Designing a nanobody against an archaeal RNA-binding protein

A lone histidine sits on a beta strand of our target, an RNA-binding protein from Candidatus Argoarchaeum ethanivorans. The binder is a nanobody with three variable loops, CDR1, CDR2 and CDR3.

Target sequence: MCLSKVYFRENGMDKLVVEEATNITVDSDGAIEISSMFDENKSIHNYFIKEVDFIKSCTILGRKADI

Starting nanobody: QVQLVESGGGLVQAGDSLRLSCAASGRTSRVYAMAWFRQAPGKEREFVAAIILSSGRTYYADSVRGRFTISKDNAKNTVNLRMNSLKSEDTAIYYCAAFRDFVYSSGTVLSEADYWGQGTQVTVSS

Modelled complex:
Amino acid sequence: MCLSKVYFRENGMDKLVVEEATNITVDSDGAIEISSMFDENKSIHNYFIKEVDFIKSCTILGRKADI
Amino acid sequence: QVQLVESGGGLVQAGDSLRLSCAASGRTSRVYAMAWFRQAPGKEREFVAAIILSSGRTYYADSVRGRFTISKDNAKNTVNLRMNSLKSEDTAIYYCAAFRDFVYSSGTVLSEADYWGQGTQVTVSS
Repeated sequence: MCLSKVYFRENGMDKLVVEEATNITVDSDGAIEISSMFDENKSIHNYFIKEVDFIKSCTILGRKADI
Repeated sequence: QVQLVESGGGLVQAGDSLRLSCAASGRTSRVYAMAWFRQAPGKEREFVAAIILSSGRTYYADSVRGRFTISKDNAKNTVNLRMNSLKSEDTAIYYCAAFRDFVYSSGTVLSEADYWGQGTQVTVSS
């Protein structure tokens, strides 16, 4: 089973948000909806997908308004 | 910095309605969401309702769904909480909060608020 970790990247540091994401969707208003295998789904606002690493199976979210 | 000022609290009877307002001022261009929290005596502060300012998307705690309505007034830079069918368990200090980002998971706000108001007391007598 292929699961992805999702992190926030803030000030050069990664903070784990979802350990076993099964699906990531970006809604028309920019919200990031994350489905999880063993955790409740999350709606994340004011972030964007900064990086997807297919070898490490991880996704990095950046903050849109970091200034 | 952002200043939040709540108003509209008071003493009401069970079954009554009440409208809370939160006015935001200062550097509000970075505020992405606004929310209401409440704290009853001897209890932890709990989430009540939230609204995403750009989209109007709303979130509610299960205990208030169907009774409370959060809305925004873009012209006045305010957020309102209409509270209908009030019960004695709704008695609390209600706090306005502002978020530069907002993370929500099934009734729980996982992100930390960046700004808080001073709170307004709501007391529901039987």

Every structure and binding outcome here is computed, and none is measured. Residues are numbered sequentially along each chain, without an antibody numbering scheme. Each step makes replacements in the working design, the best so far, and is compared with it. The starting nanobody has no reliably predicted position on the target.

Step 1. Q: What happens with I52R+S105R, which puts arginines in CDR2 and CDR3?
A: Predicted binding is reduced. Neither version can be placed with confidence, so contacts cannot explain the difference. We keep the starting sequence.

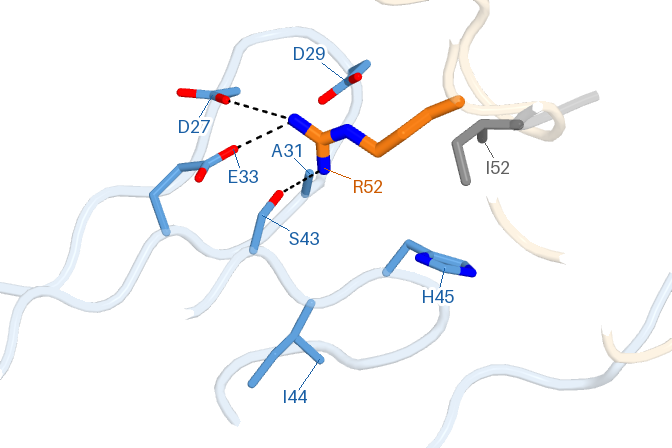
I52R, with the old side chain in gray, the new one in orange, and target residues including Asp29, Glu33 and His45 in blue. In every panel, a dashed line is a polar contact in that particular model; some don't hold up in repeat predictions, and the text doesn't count them.

Step 2. Q: What about R30S+R100V, which takes arginines out of CDR1 and CDR3?
A: Predicted affinity rises sharply, and this becomes the working design. The nanobody now adopts a definite pose, its Val100 making a backbone hydrogen bond to target Asn46, while its Ser30 has no lasting contact. Removing positive charge near target Arg63 may help, but neither replacement can be credited alone.

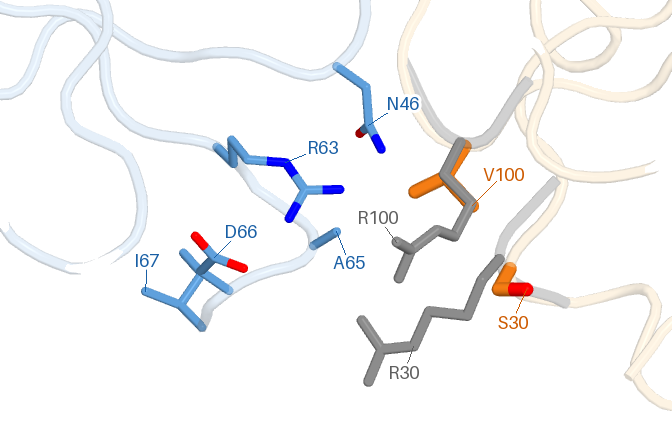
R30S+R100V, shown with target Asn46, Arg63 and Ala65.

Step 3. Q: How does Y104D+S105P in CDR3 fare?
A: It brings a large predicted loss and is dropped. Binder Tyr104 had paired backbone to backbone with target Ser43, and binder Ser105 had hydrogen-bonded to the backbone of target Asn41. Now no dependable pose emerges. Proline lacks serine's hydroxyl and constrains the chain, which could upset this pairing, though the aspartate may also matter.

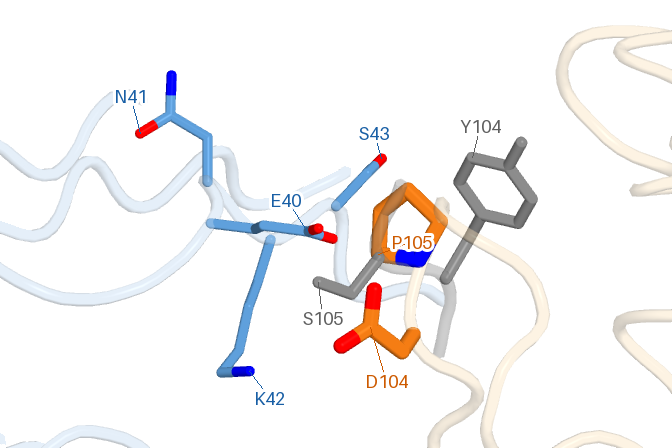
Y104D+S105P, with target Glu40, Asn41, Lys42 and Ser43.

Step 4. Q: And Y104H on its own?
A: The modelled interaction gets much weaker, so tyrosine stays. The nanobody's placement becomes uncertain. Histidine could in principle make the same backbone bond to target Ser43, so that contact does not explain the result. Perhaps the tyrosine ring supports the loop's shape.

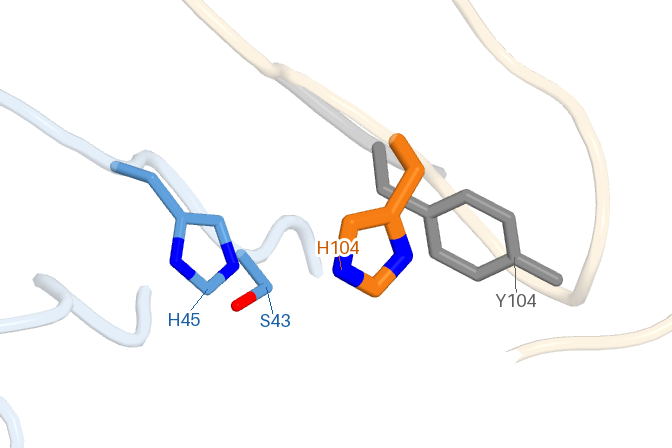
Y104H, with target Ser43 and His45.

Step 5. Q: What follows from Y32N+S55E, in CDR1 and CDR2?
A: Predicted affinity falls steeply, and we discard both. Binder Tyr32 lay against target His45 and Asn46, whereas asparagine reaches only Asn46. Binder Ser55 hydrogen-bonded to target Asp29; glutamate bonds to His45 instead and puts a negative charge beside Asp29. Binder Asp101 gains a hydrogen bond to target Asn46 but also approaches the target's acidic Glu10. Repulsion and lost packing plausibly outweigh the new bonds.

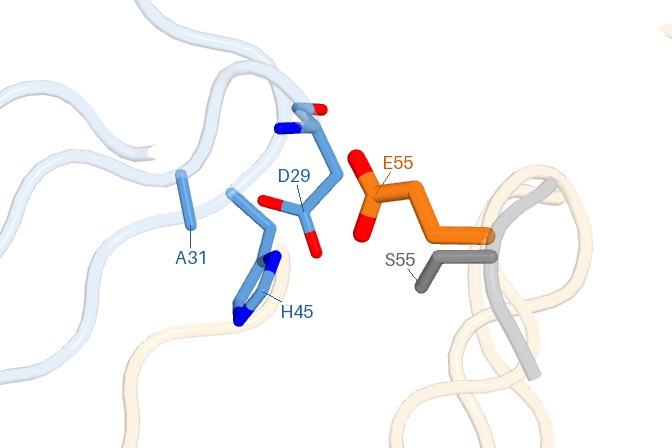
S55E, with target Asp29, Ala31 and His45.

Step 6. Q: What does S111N do in CDR3?
A: It is predicted to boost binding and joins the working design. Neither serine nor asparagine consistently touches the target here, so the contacts leave this unexplained.

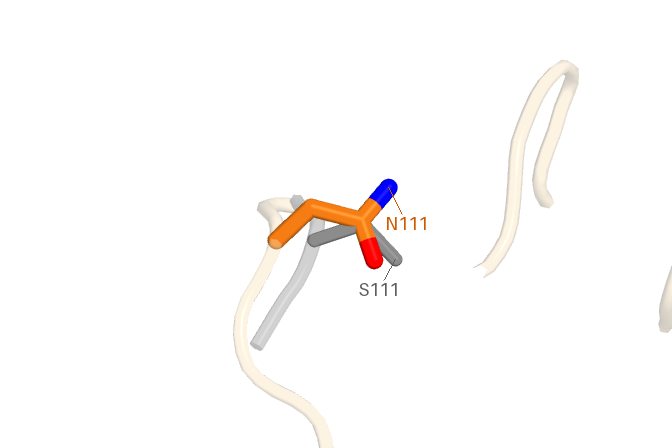
S111N, with no target residue near enough to draw.

Step 7. Q: Where does S106G+L110I, also in CDR3, take us?
A: Predicted binding is improved, and both are carried forward. Binder Ser106 rested on target Glu40 and hydrogen-bonded to it, while glycine only grazes Glu40 and Asn41. Binder Ile110 leans on target Lys42 as leucine did, and binder Ser105 now joins it. Glycine's flexibility may let the loop settle, although the replacements were not tested separately.

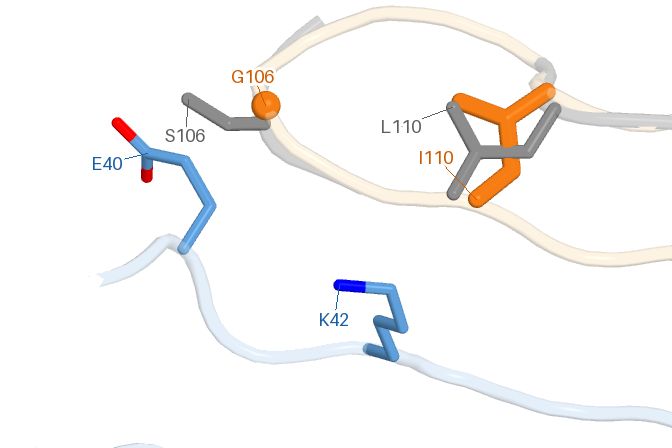
S106G+L110I, with target Glu40 and Lys42.

Step 8. Q: What would you expect from D101P+S105Y in CDR3?
A: The pair is predicted to diminish binding greatly and is set aside. Binder Asp101 had packed against target Tyr47 and formed a salt bridge with Arg63, while binder Ser105 engaged target Asn41 and Lys42. The variant has no trustworthy pose. Lost charge, a stiffer backbone or tyrosine's bulk could each be responsible.

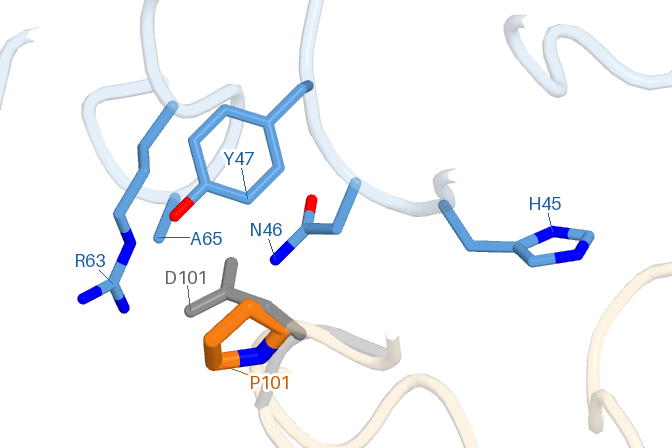
D101P, with target Asn46, Tyr47 and Arg63.

Step 9. Q: Suppose we make CDR3 more polar with V100N+I110E?
A: Predicted binding is much reduced, so the working design stands. Binder Asn100 keeps the backbone bond to target Asn46, and binder Glu110 trades packing on target Lys42 for a salt bridge. These contacts show no obvious fault. Possibly the polar groups pay more for shedding water than they recover.

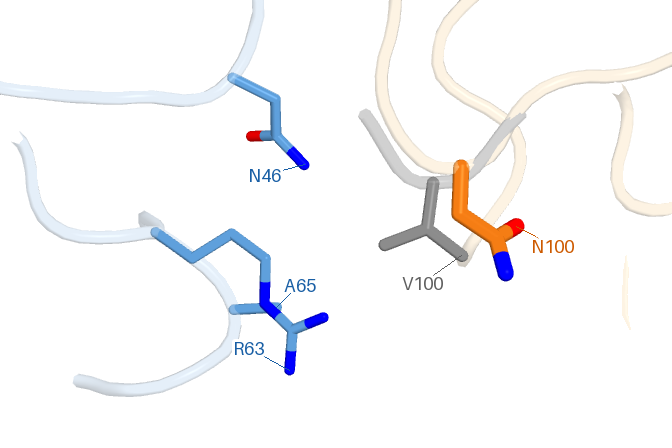
V100N, with target Asn46, Arg63 and Ala65.

Step 10. Q: How about Y59Q+Y104W, in CDR2 and CDR3?
A: The predicted loss is large, and both tyrosines remain. Binder Tyr59 covered target Ser43 and His45 and hydrogen-bonded to the histidine; glutamine makes no stable contact. Binder Trp104 preserves the backbone bond to Ser43. Although binder Tyr32 gains a hydrogen bond to His45, binder Ser55 lets go of target Asp29, and binder Arg57 loses its salt bridge to target Glu33. This suggests that CDR2 loosens.

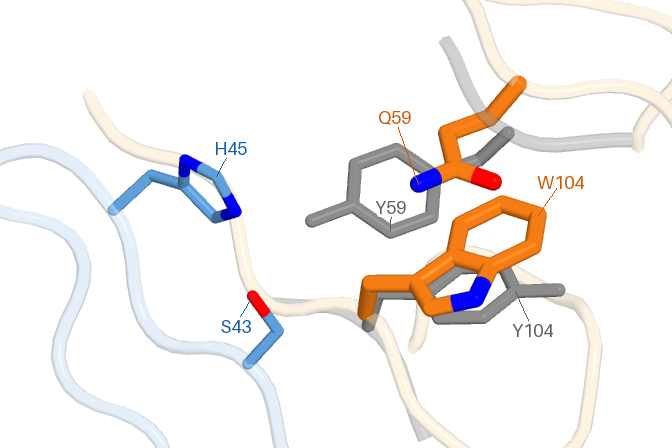
Y59Q+Y104W, with target Ser43 and His45.

Step 11. Q: What if S55K+R57Q moves a positive charge along CDR2?
A: The modelled interaction gets far weaker, and neither is kept. Binder Lys55 swaps serine's hydrogen bond to target Asp29 for a salt bridge. But binder Arg57 had bridged to target Asp27, Asp29 and Glu33 while resting on His45, and glutamine merely brushes that histidine. The lysine apparently cannot stand in for arginine's broad, well-placed charged group.

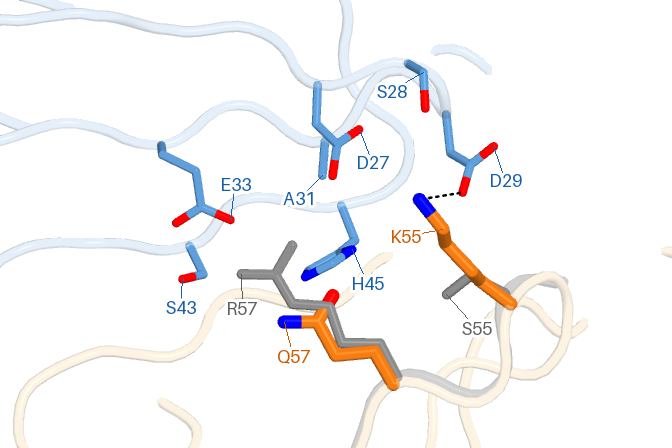
S55K+R57Q, with target Asp27, Asp29, Glu33 and His45.

Step 12. Q: What comes of I52V+R57Y in CDR2?
A: Predicted affinity falls a long way, so we revert. Binder Ile52 packed against target His45, which the shorter valine scarcely reaches. Binder Tyr57 gives up arginine's salt bridges and packing and finds no steady partner. Binder Ser55 loses target Asp29 and binder Tyr59 leaves target Ser43, though binder Tyr32 gains a hydrogen bond to His45. Both charge and fit probably contribute.

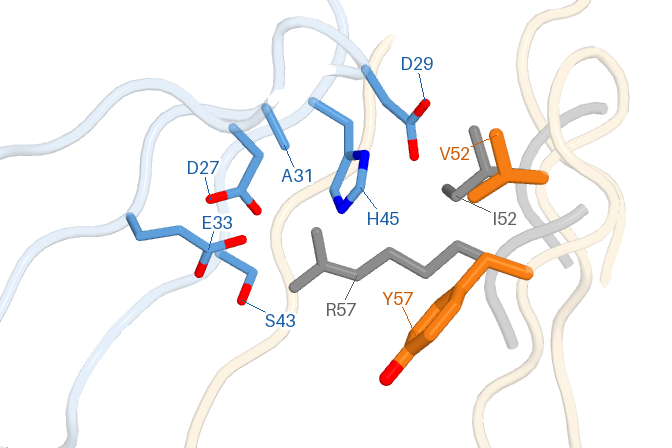
I52V+R57Y, with target Asp27, Asp29, Glu33 and His45.

Step 13. Q: How does the design respond to F102V in CDR3?
A: Predicted binding is greatly reduced, and phenylalanine stays. Binder Phe102 both paired with the backbone of target His45 and packed against that residue. With valine, no convincing pose remains, suggesting that a small hydrophobic group cannot do the ring's job.

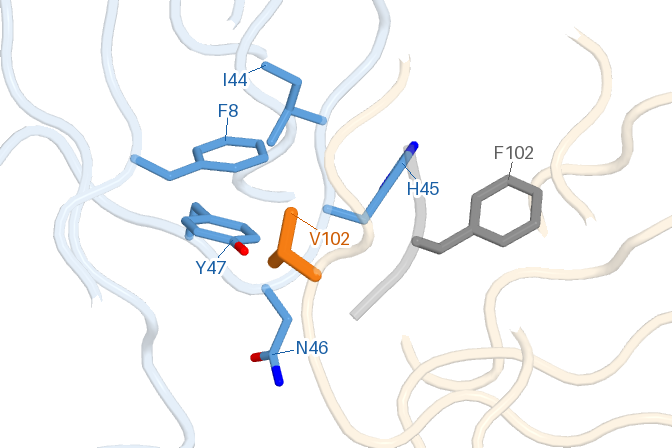
F102V laid onto the earlier design's pose, with target Phe8, Ile44, His45 and Tyr47.

Step 14. Q: What is the effect of Y32P+R57Y, in CDR1 and CDR2?
A: It gives a heavy predicted loss and is not adopted. The nanobody can no longer be placed reliably. It has lost the ring that lay on target His45 and Asn46 and the charge that met the target's acidic patch. Either could matter.

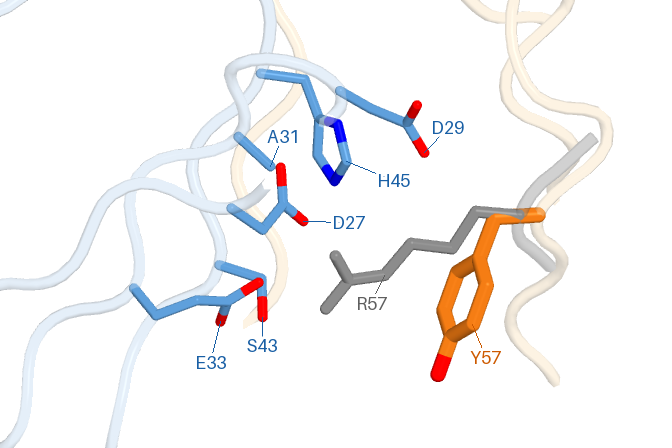
R57Y, with target Asp27, Asp29, Glu33 and His45.

Step 15. Q: What happens when G106D adds a charge to CDR3?
A: It is predicted to diminish binding sharply, so we retain glycine. Binder Gly106 only skimmed target Glu40 and Asn41, yet aspartate leaves the pose unresolved. Repulsion from Glu40 or strain in the loop would fit, given that neutral serine was compatible with a defined pose.

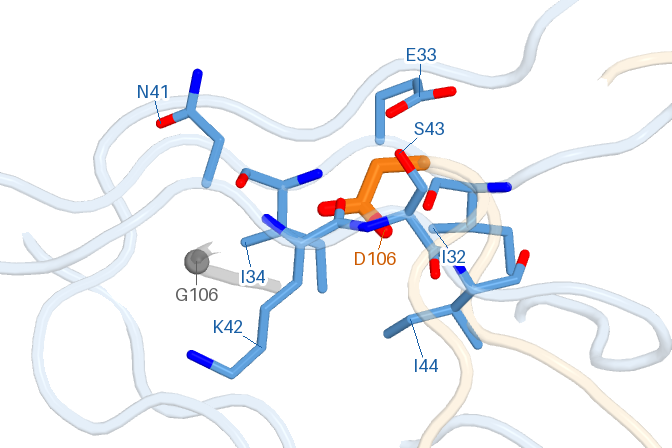
G106D laid onto the earlier design's pose, with target Glu33, Asn41 and Lys42.

Step 16. Q: What do you make of F102T in CDR3?
A: The modelled interaction gets much weaker, and the replacement is discarded. Where binder Phe102 held target His45 by backbone bonding and packing, threonine yields no secure placement. Like valine, it is small and branches near the backbone, which again points to a need for the larger ring.

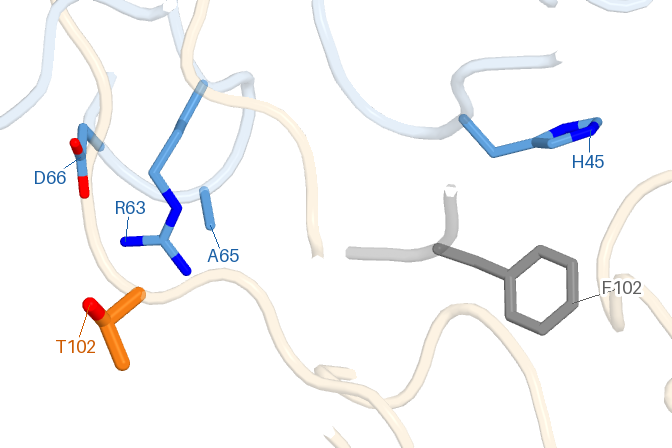
F102T laid onto the earlier design's pose, with target His45, Arg63 and Ala65.

The best design overall comes from step 7 and carries R30S+R100V+S106G+L110I+S111N. Its predicted binding is far better than that of the start, and its interface is modelled with confidence.

Final nanobody: QVQLVESGGGLVQAGDSLRLSCAASGRTSSVYAMAWFRQAPGKEREFVAAIILSSGRTYYADSVRGRFTISKDNAKNTVNLRMNSLKSEDTAIYYCAAFVDFVYSGGTVINEADYWGQGTQVTVSS

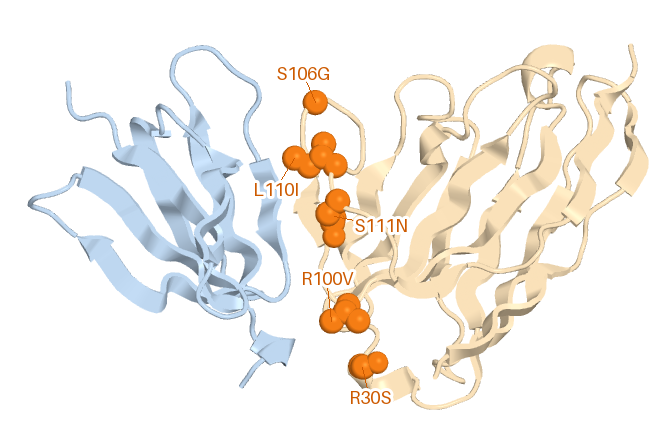
The whole final complex, with the target in pale blue, the binder in pale orange and side chains that differ from the start as orange spheres.

So what does this target want? The predictions favor a CDR3 that runs along the target's strand, with binder Phe102 and Tyr104 pairing backbones with target His45 and Ser43, and binder Val100 and Ser105 bonding to target Asn46 and Asn41. Hydrophobic side chains support it: binder Val103 on target Phe8 and Ile44, and binder Ile110 on target Lys42.

They also favor surrounding target His45 with aromatic or bulky hydrophobic groups, here binder Tyr32, Ile52, Tyr59 and Phe102. Charges are matched, with binder Arg57 facing target Asp27, Asp29 and Glu33, and binder Asp101 facing target Arg63. The binder's small, neutral Ser55 suits its place beside Asp29.

The clearest things to avoid in the binder, each tested alone, are small branched residues at 102, histidine at 104 and aspartate at 106. Paired replacements suggest, less directly, avoiding arginine at 100, proline at contact positions, and any new salt bridge bought at the cost of existing packing or of Arg57.